A glutamate projects from a helical stretch of the target, an EthD domain-containing protein from Leotiomycetes, beside a patch of hydrophobic side chains. A nanobody was modelled against this site and mutated stepwise. All structures and binding effects described here came from calculation rather than experiment.

Target sequence: MSFKVTVMYPNKLDTVFNMEHYLSNHMPLAEKIWGPLGLLNWELVEVVAGVDGKQSTFSVVNILTWNDGASYSAALKADDAARIFEDLPLVCNHEPIFVAGNVVARG

Starting nanobody: QVQLQESGGGLVQPGGSLRLSCAASGDISLVHFMGWYRQSPGKQRELVATISKRGLTRHVYSVKGRFTISRENAKNAWYLQMNSLKPEDTGVYYCHAWDPLEGVSWGQGTQVTVSS

Folding the sequences together gives this model.
């Protein structure tokens, strides 16, 4: 049963998001540490304005697919996970929000 | 859920010192950043200093050399030692914690007033 973790970065007036570092350093580090622990893939979305033209609350969204929720929970607690999280200030000057859950349906 | 309680604020003269303490309750095993923000009257809350789970510290330029963040893992606590205080350091100081499951947690704030 696949498990999704959505990581959302704020879209504030002073937000700085370093896409080059994210793709060249952060995500390779995350793959190295979490790949063996159940991270299957990820999809990075650069958020556009909403359909009504208003500014989105989030600027960048990363959709991670994990083997299961237990694998995700264990990966968060692994000693080396701290290296991934300590890299976050080099990615964005605002902390992301994580939401996690099971896939219950597909269209 | 992590709950945060600040202490150590007060009134102090310019050039004086204060030590702020933040006590955390609950499971902080996933907290990866701890820190202090401050809010002066009429301004937005701003970062002062952070310390990571592995002990990496960061201080904003305006307080570098005067303030030192530290942590005491055995007590689930972190501290802000504030030396050489200036009137512009006056504000409400909030302790802050971040983890990937709960996001940001804030304390209630403690008042620091630097005045003659």
């Amino acid at each position: 049963m696949s498990f999704k973790v959505t990581v959302m970065y704020p879209n504030k007036l002073d937000t700085v998001f370093n896409m080059e570092h994210y793709l060249s350093n952060h995500m390779p580090l995350a793959e190295k540490i979490w790949g063996p622990l159940g991270l299957l893939n990820w999809e990075l979305v650069e958020v556009v304005a909403g359909v009504d033209g208003k500014q989105s609350t989030f600027s960048v969204v990363n959709i991670l697919t994990w083997n299961d929720g237990a694998s995700y929970s264990a990966a968060l607690k692994a000693d080396d996970a701290a290296r991934i999280f300590e890299d976050l200030p080099l990615v964005c000057n605002h902390e992301p929000i994580f939401v996690a859950g099971n896939v219950v349906a597909r269209g | 859920q992590v709950q945060l309680q600040e202490s150590g604020g007060g009134l102090v003269q310019p050039g004086g010192s204060l030590r702020l303490s933040c006590a955390a309750s609950g499971d902080i095993s996933l907290v990866h950043f701890m820190g202090w923000y401050r809010q002066s009257p009429g301004k937005q809350r701003e970062l002062v200093a952070t310390i990571s789970k592995r002990g990496l510290t960061r201080h904003v330029y305006s307080v570098k050399g005067r303030f030192t963040i530290s942590r005491e893992n055995a007590k689930n606590a972190w501290y802000l030692q504030m030396n050489s205080l200036k009137p512009e350091d006056t504000g409400v100081y909030y302790c802050h914690a971040w983890d990937p499951l709960e996001g940001v947690s804030w304390g209630q704030g403690t008042q620091v007033t630097v005045s003659s």

Residues are numbered sequentially along each chain, without an antibody numbering scheme. The glutamate is target Glu86, and the nanobody's CDR2 loop lay against it. CDR1 and CDR3 covered the neighboring surface around target Leu76, Phe85 and Phe98. Every mutation was made in the nanobody, and each mutant was compared with the parent sequence, meaning the best design up to that point.

Leu30→Phe enlarged a CDR1 residue that rested against target Leu76 and Lys77. The mutant underperformed in silico. It yielded no reliable bound structure, so a poor fit of the rigid ring is only a possible explanation.

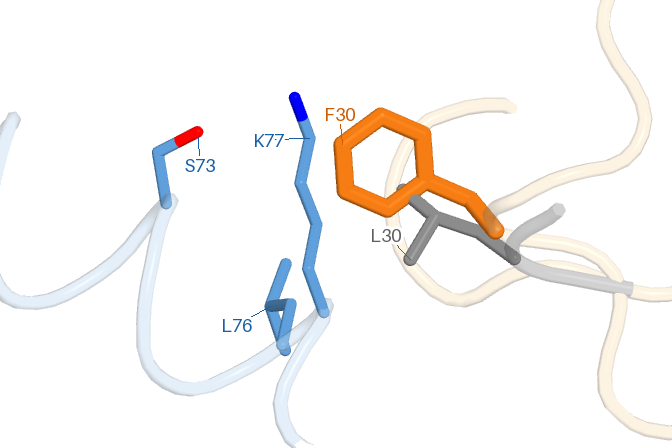
Leu30→Phe near target Leu76 and Lys77, with the old side chain in gray, the new one in orange and target residues in blue. Only one of the repeated predictions is pictured each time, with dashes for its possible hydrogen bonds; the text follows the consensus of the predictions, so the two can differ.

Ser52→Lys/Leu101→Gln replaced a CDR2 serine that hydrogen-bonded to target Glu86 and a CDR3 leucine that touched target Leu76. Predicted binding was sharply reduced, and the binding mode became uncertain. Lysine complements glutamate in charge but may be too long for the serine's place, while glutamine is a polar partner for leucine. Either could have been responsible.

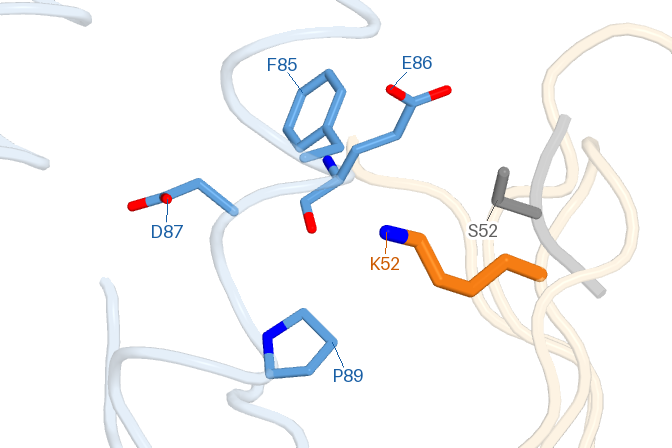
Ser52→Lys with target Phe85, Glu86, Asp87 and Pro89.

His32→Phe changed a CDR1 ring lying against target Ala82 and Phe85. Predicted binding was essentially unchanged, and the mutation was not kept. Phenylalanine met the same residues, suggesting that either ring could cover this surface. Elsewhere, nanobody Arg58 reached target Pro89, and nanobody Leu30 left target Lys77.

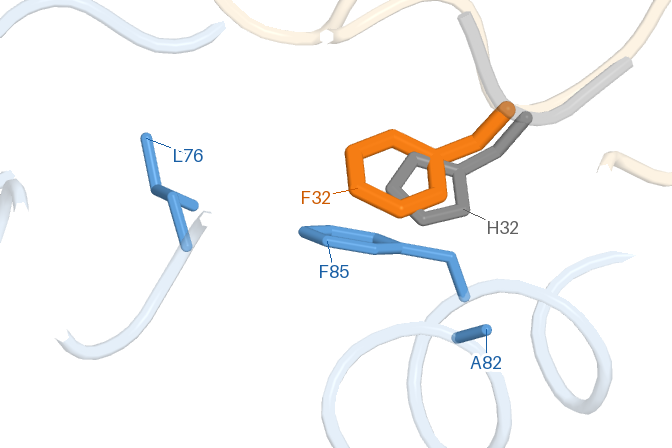
His32→Phe with target Leu76, Ala82 and Phe85.

Pro100→Leu/Leu101→Phe altered the CDR3 tip, where the proline nestled against target Leu76, Phe85 and Phe98 and the leucine adjoined Leu76. The pair was computed to be highly unfavorable, with no dependable placement on the target. Both replacements were hydrophobic, so added bulk or loss of proline's backbone constraint may have been the problem.

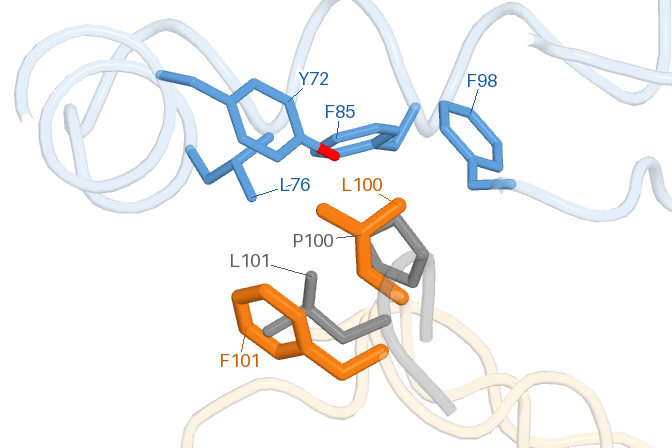
Pro100→Leu/Leu101→Phe with target Tyr72, Leu76, Phe85 and Phe98.

Leu101→Gly removed the side chain beside target Leu76. This was predicted to weaken binding, and the complex could not be modelled with confidence. Glycine offers little nonpolar surface and loosens the backbone, and either effect could have unsettled the loop.

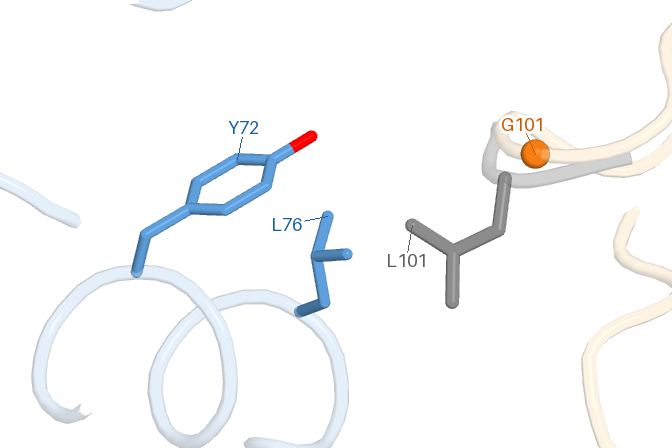
Leu101→Gly with target Tyr72 and Leu76.

Phe33→Asn exchanged a CDR1 ring touching target Phe85, Glu86 and Pro89 for a small amide. The mutant outperformed the parent sequence in silico and took its place. Asn33 hydrogen-bonded to the backbone of target Phe85. Nanobody Leu56 gained contact with Glu86 and Arg58 bonded to its backbone, while Arg54 lost its backbone hydrogen bond with that glutamate and Leu30 drew away from target Leu76 and Lys77. Removing the bulky ring may have let CDR2 settle more comfortably.

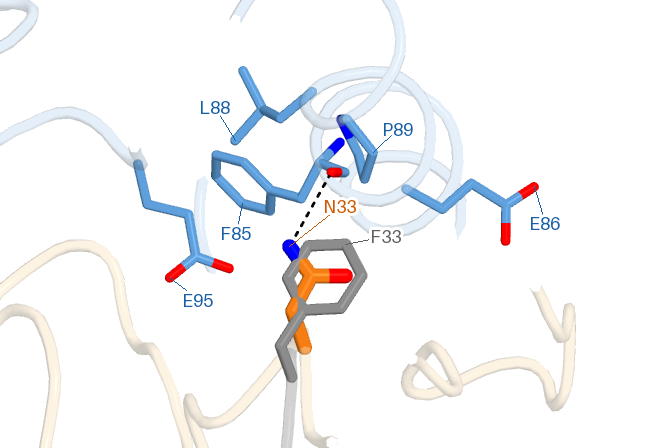
Phe33→Asn with target Phe85, Glu86, Leu88, Pro89 and Glu95.

Asn33→Ile/Val104→Ala replaced that asparagine, bonded to the target Phe85 backbone, and trimmed a CDR3 valine that grazed target Glu95. Predicted binding improved, making this the new parent sequence. Ile33 lay against target Leu88, Pro89 and Glu95, Ala104 remained marginal, and nanobody His96 gained contact with Glu95. A compact hydrophobe plausibly suited this spot, although the two mutations were not tested separately.

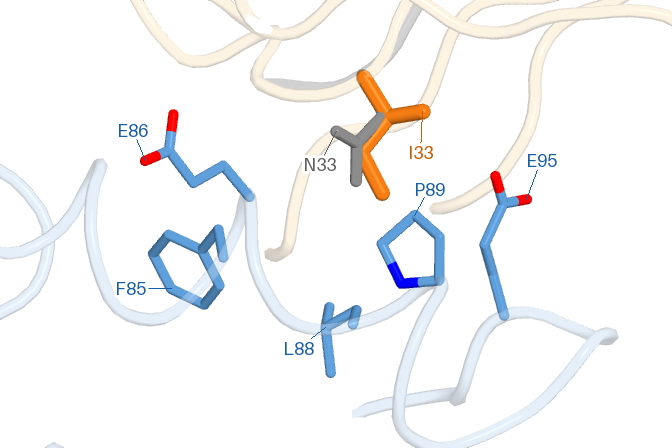
Asn33→Ile with target Phe85, Glu86, Leu88, Pro89 and Glu95.

Leu56→Phe put a ring where a CDR2 leucine flanked target Glu86. It was predicted to diminish binding greatly. Phe56 still touched the glutamate, but the hydrogen bond from nanobody Arg58 to the Glu86 backbone disappeared. The larger side chain may have disturbed its neighbors.

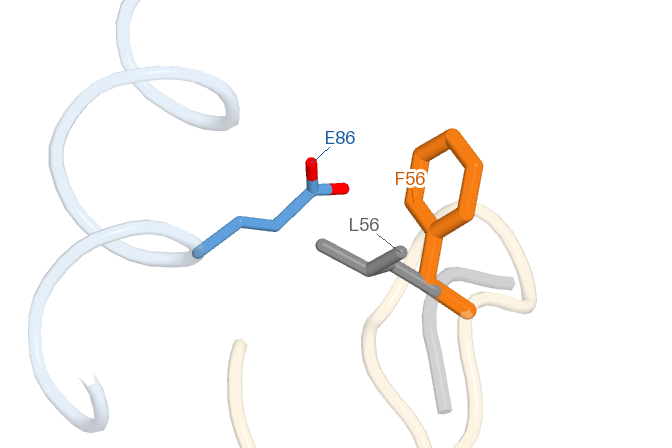
Leu56→Phe beside target Glu86.

Arg54→Glu/His96→Arg changed both CDR2 and CDR3. The arginine had formed a salt bridge with target Glu86 and touched Ala82 and the like-charged Arg83, while the histidine had hydrogen-bonded to target Glu95. The mutant underperformed badly in silico and gave no trustworthy complex. Glu54 would be expected to repel Glu86, though the longer side chain at position 96 may also have fitted poorly.

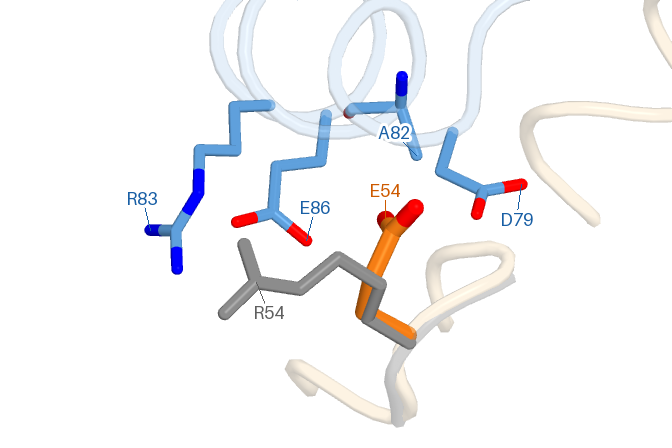
Arg54→Glu, with the mutant laid onto the earlier design's pose, near target Asp79, Ala82, Arg83 and Glu86.

His32→Phe/Leu56→Lys combined changes at the histidine facing target Ala82 and Phe85 and the leucine beside target Glu86. Predicted binding fell steeply. Phe32 added target Ala81 to its contacts, and Lys56 touched Glu86 without forming a salt bridge. Nanobody Ile33 lost target Pro89, and Pro100 lost target Leu76. Since Phe32 had been neutral in an earlier background, the lysine was the likelier cause.

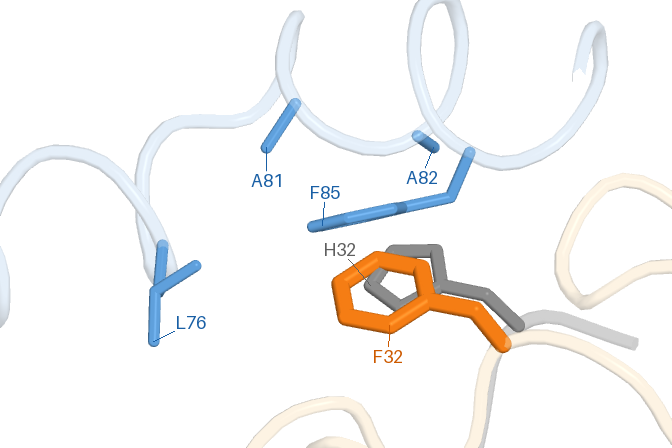
His32→Phe with target Leu76, Ala81, Ala82 and Phe85.

Leu30→Phe/His32→Tyr/Ala104→Thr involved a leucine now only brushing target Leu76 and Lys77, the histidine on target Ala82 and Phe85, and an alanine just within reach of target Glu95. The combination was computed to be strongly unfavorable. Phe30 met Lys77, Tyr32 kept the histidine's partners, and Thr104 stayed peripheral. Nanobody Ile33 lost Glu95, and Arg54 lost Ala82 and Arg83. Phe30 was a suspect, given its earlier result alone.

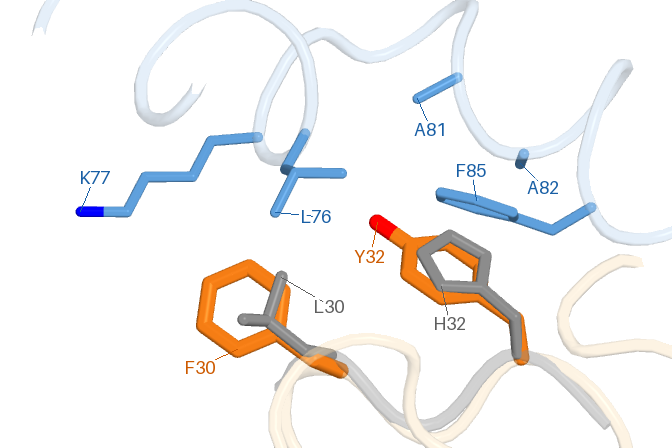
His32→Tyr/Leu30→Phe with target Leu76, Lys77, Ala81, Ala82 and Phe85.

Ser52→Asn/Arg58→Ser changed the serine bonded to target Glu86 and the arginine that bonded to its backbone and touched target Leu90. These mutations were predicted to weaken binding severely, and no credible binding mode emerged. Both new residues can donate hydrogen bonds, but their different lengths probably could not reproduce the original geometry.

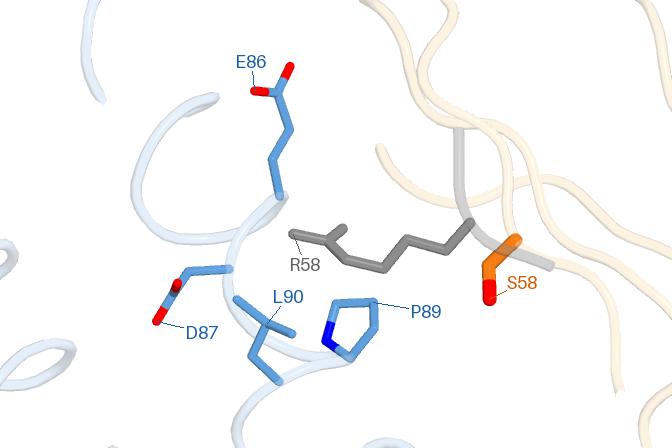
Arg58→Ser with target Glu86, Asp87, Pro89 and Leu90.

Leu56→Tyr/Pro100→Phe placed aromatic rings at the leucine next to target Glu86 and the proline against target Leu76 and Phe85. In silico, the mutant greatly underperformed, and its position on the target was unresolved. The result echoed earlier mutants with larger residues at these positions, so crowding at either was plausible.

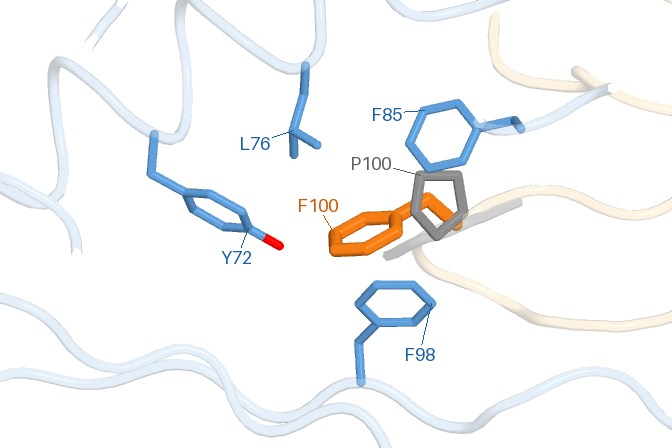
Pro100→Phe with target Tyr72, Leu76, Phe85 and Phe98.

His32→Tyr alone replaced the ring contacting target Ala82 and Phe85. Predicted binding stayed about level, and the parent sequence was retained. Tyr32 kept those contacts, added target Ala81 and hydrogen-bonded to the target Leu76 backbone, while nanobody Ile33 lost target Pro89. A new hydrogen bond need not bring a net gain, perhaps because its partners must first give up bonds to water.

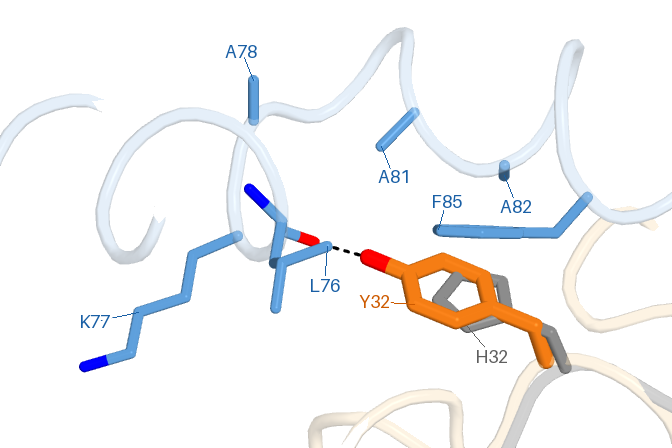
His32→Tyr with target Leu76, Lys77, Ala81, Ala82 and Phe85.

Leu30→Phe/His32→Tyr/Leu56→Lys revisited the residues skirting target Leu76 and Lys77, covering Ala82 and Phe85, and flanking Glu86, respectively. A large drop in binding was predicted. Phe30 touched Lys77, Tyr32 again bonded to the Leu76 backbone, and Lys56 touched Glu86. However, nanobody Ser52 and Arg54 lost close packing with Glu86, and Ile33 lost target Glu95. With Tyr32 neutral alone, the cost probably came from Phe30, Lys56 or both.

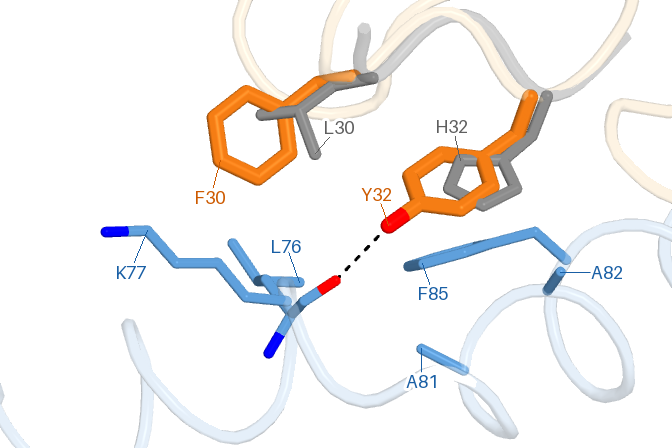
His32→Tyr/Leu30→Phe with target Leu76, Lys77, Ala81, Ala82 and Phe85.

Trp98→Lys replaced a CDR3 tryptophan that sat among target Phe85, Leu88, Glu95, Pro96 and Phe98 and hydrogen-bonded to the Pro96 backbone. The mutation was computed to be very unfavorable, leaving no convincing complex. Even with Glu95 nearby, a flexible, charged chain presumably could not replace a broad ring in this largely nonpolar pocket.

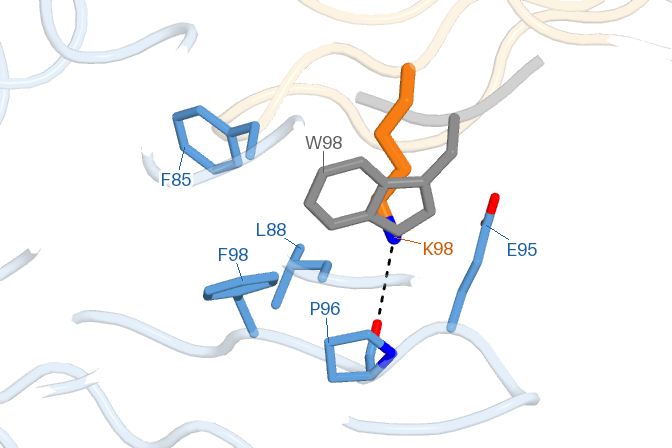
Trp98→Lys with target Phe85, Leu88, Glu95, Pro96 and Phe98.

His32→Met/Arg58→Leu substituted hydrophobic chains for the histidine on target Ala82 and Phe85 and the arginine that met target Leu90 and the Glu86 backbone. Predicted binding was much reduced. Met32 preserved the histidine's contacts, Leu58 lay against target Pro89 and Leu90, and nanobody Ile33 lost target Glu95. Leucine's side chain cannot make the arginine's hydrogen bond, a likely cost, though a contribution from methionine could not be excluded.

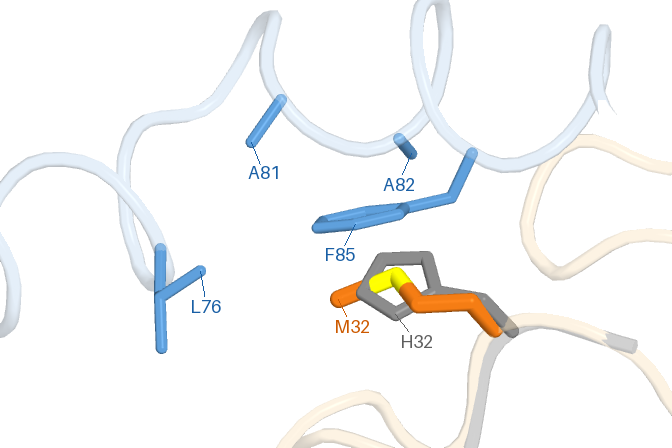
His32→Met with target Leu76, Ala81, Ala82 and Phe85.

His32→Phe/Asp99→Ser/Glu102→Asp changed the histidine against target Ala82 and Phe85 along with two CDR3 residues that had no persistent target contact. Together they were predicted to boost binding, and the mutant became the parent sequence. Phe32 covered target Ala81, Ala82 and Phe85, Ser99 and Asp102 made no lasting contact, and nanobody Ile33 lost target Pro89 and Glu95. These contacts did not explain the gain. A change in loop shape or the removal of a negative charge may have contributed.

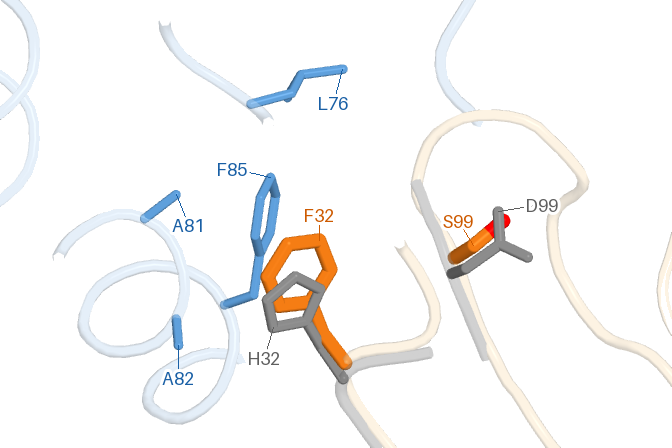
His32→Phe/Asp99→Ser with target Leu76, Ala81, Ala82 and Phe85.

Arg54→Gln/Leu101→Met replaced the arginine that touched target Ala82 and Arg83 and paired with Glu86, plus a leucine by then only skimming target Leu76. The mutant was predicted to bind far more weakly. Met101 made closer contact with Leu76, but Gln54 retained only Ala82, and nanobody Phe32 lost target Ala81. Loss of the salt bridge was the likeliest reason, apparently outweighing any relief of repulsion from Arg83.

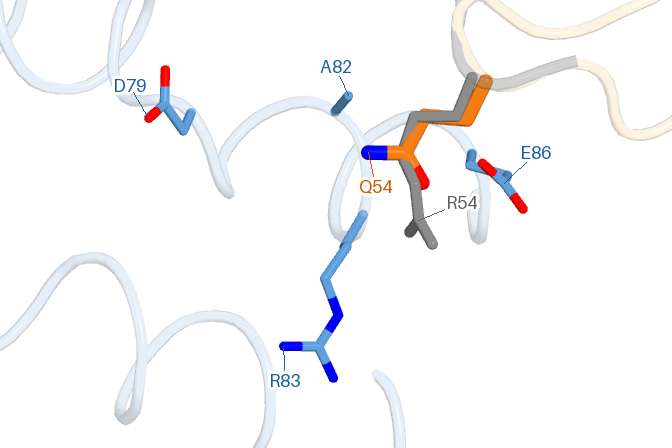
Arg54→Gln with target Asp79, Ala82, Arg83 and Glu86.

The best design overall carried His32→Phe/Phe33→Ile/Asp99→Ser/Glu102→Asp/Val104→Ala relative to the start. It far outperformed the starting nanobody in silico, and its interface was modelled with confidence.

Final nanobody: QVQLQESGGGLVQPGGSLRLSCAASGDISLVFIMGWYRQSPGKQRELVATISKRGLTRHVYSVKGRFTISRENAKNAWYLQMNSLKPEDTGVYYCHAWSPLDGASWGQGTQVTVSS

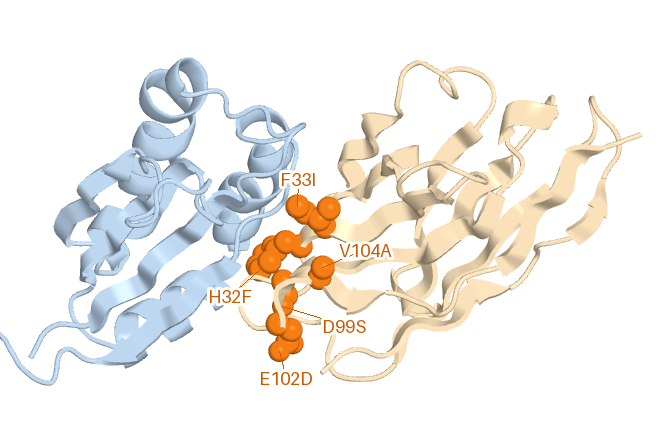
The whole final complex, with the target in pale blue, the nanobody in pale orange and side chains that differ from the start as orange spheres.

Against this target, the predictions favor a binder that surrounds Glu86 and covers the adjacent hydrophobic patch. In the nanobody's CDR2, that means a small hydrogen-bond donor at 52, arginine at 54 for the salt bridge, leucine at 56, and arginine at 58 to reach the glutamate's backbone. In CDR3, they favor tryptophan at 98 among target Phe85, Leu88, Pro96 and Phe98, with proline at 100 and leucine at 101 toward Leu76, and histidine at 96 bonded to Glu95. Support for positions 52, 54, 58, 96 and 100 comes only from combined mutations.

In CDR1, the predictions favor a residue smaller than phenylalanine at 33, with isoleucine against target Leu88 in the best design, while position 32 accepts histidine, phenylalanine or tyrosine over Ala82 and Phe85. They argue against aromatic rings at 30 and 56, glycine at 101, lysine in place of the tryptophan, and trading the polar bonds around Glu86 for extra hydrophobic contact.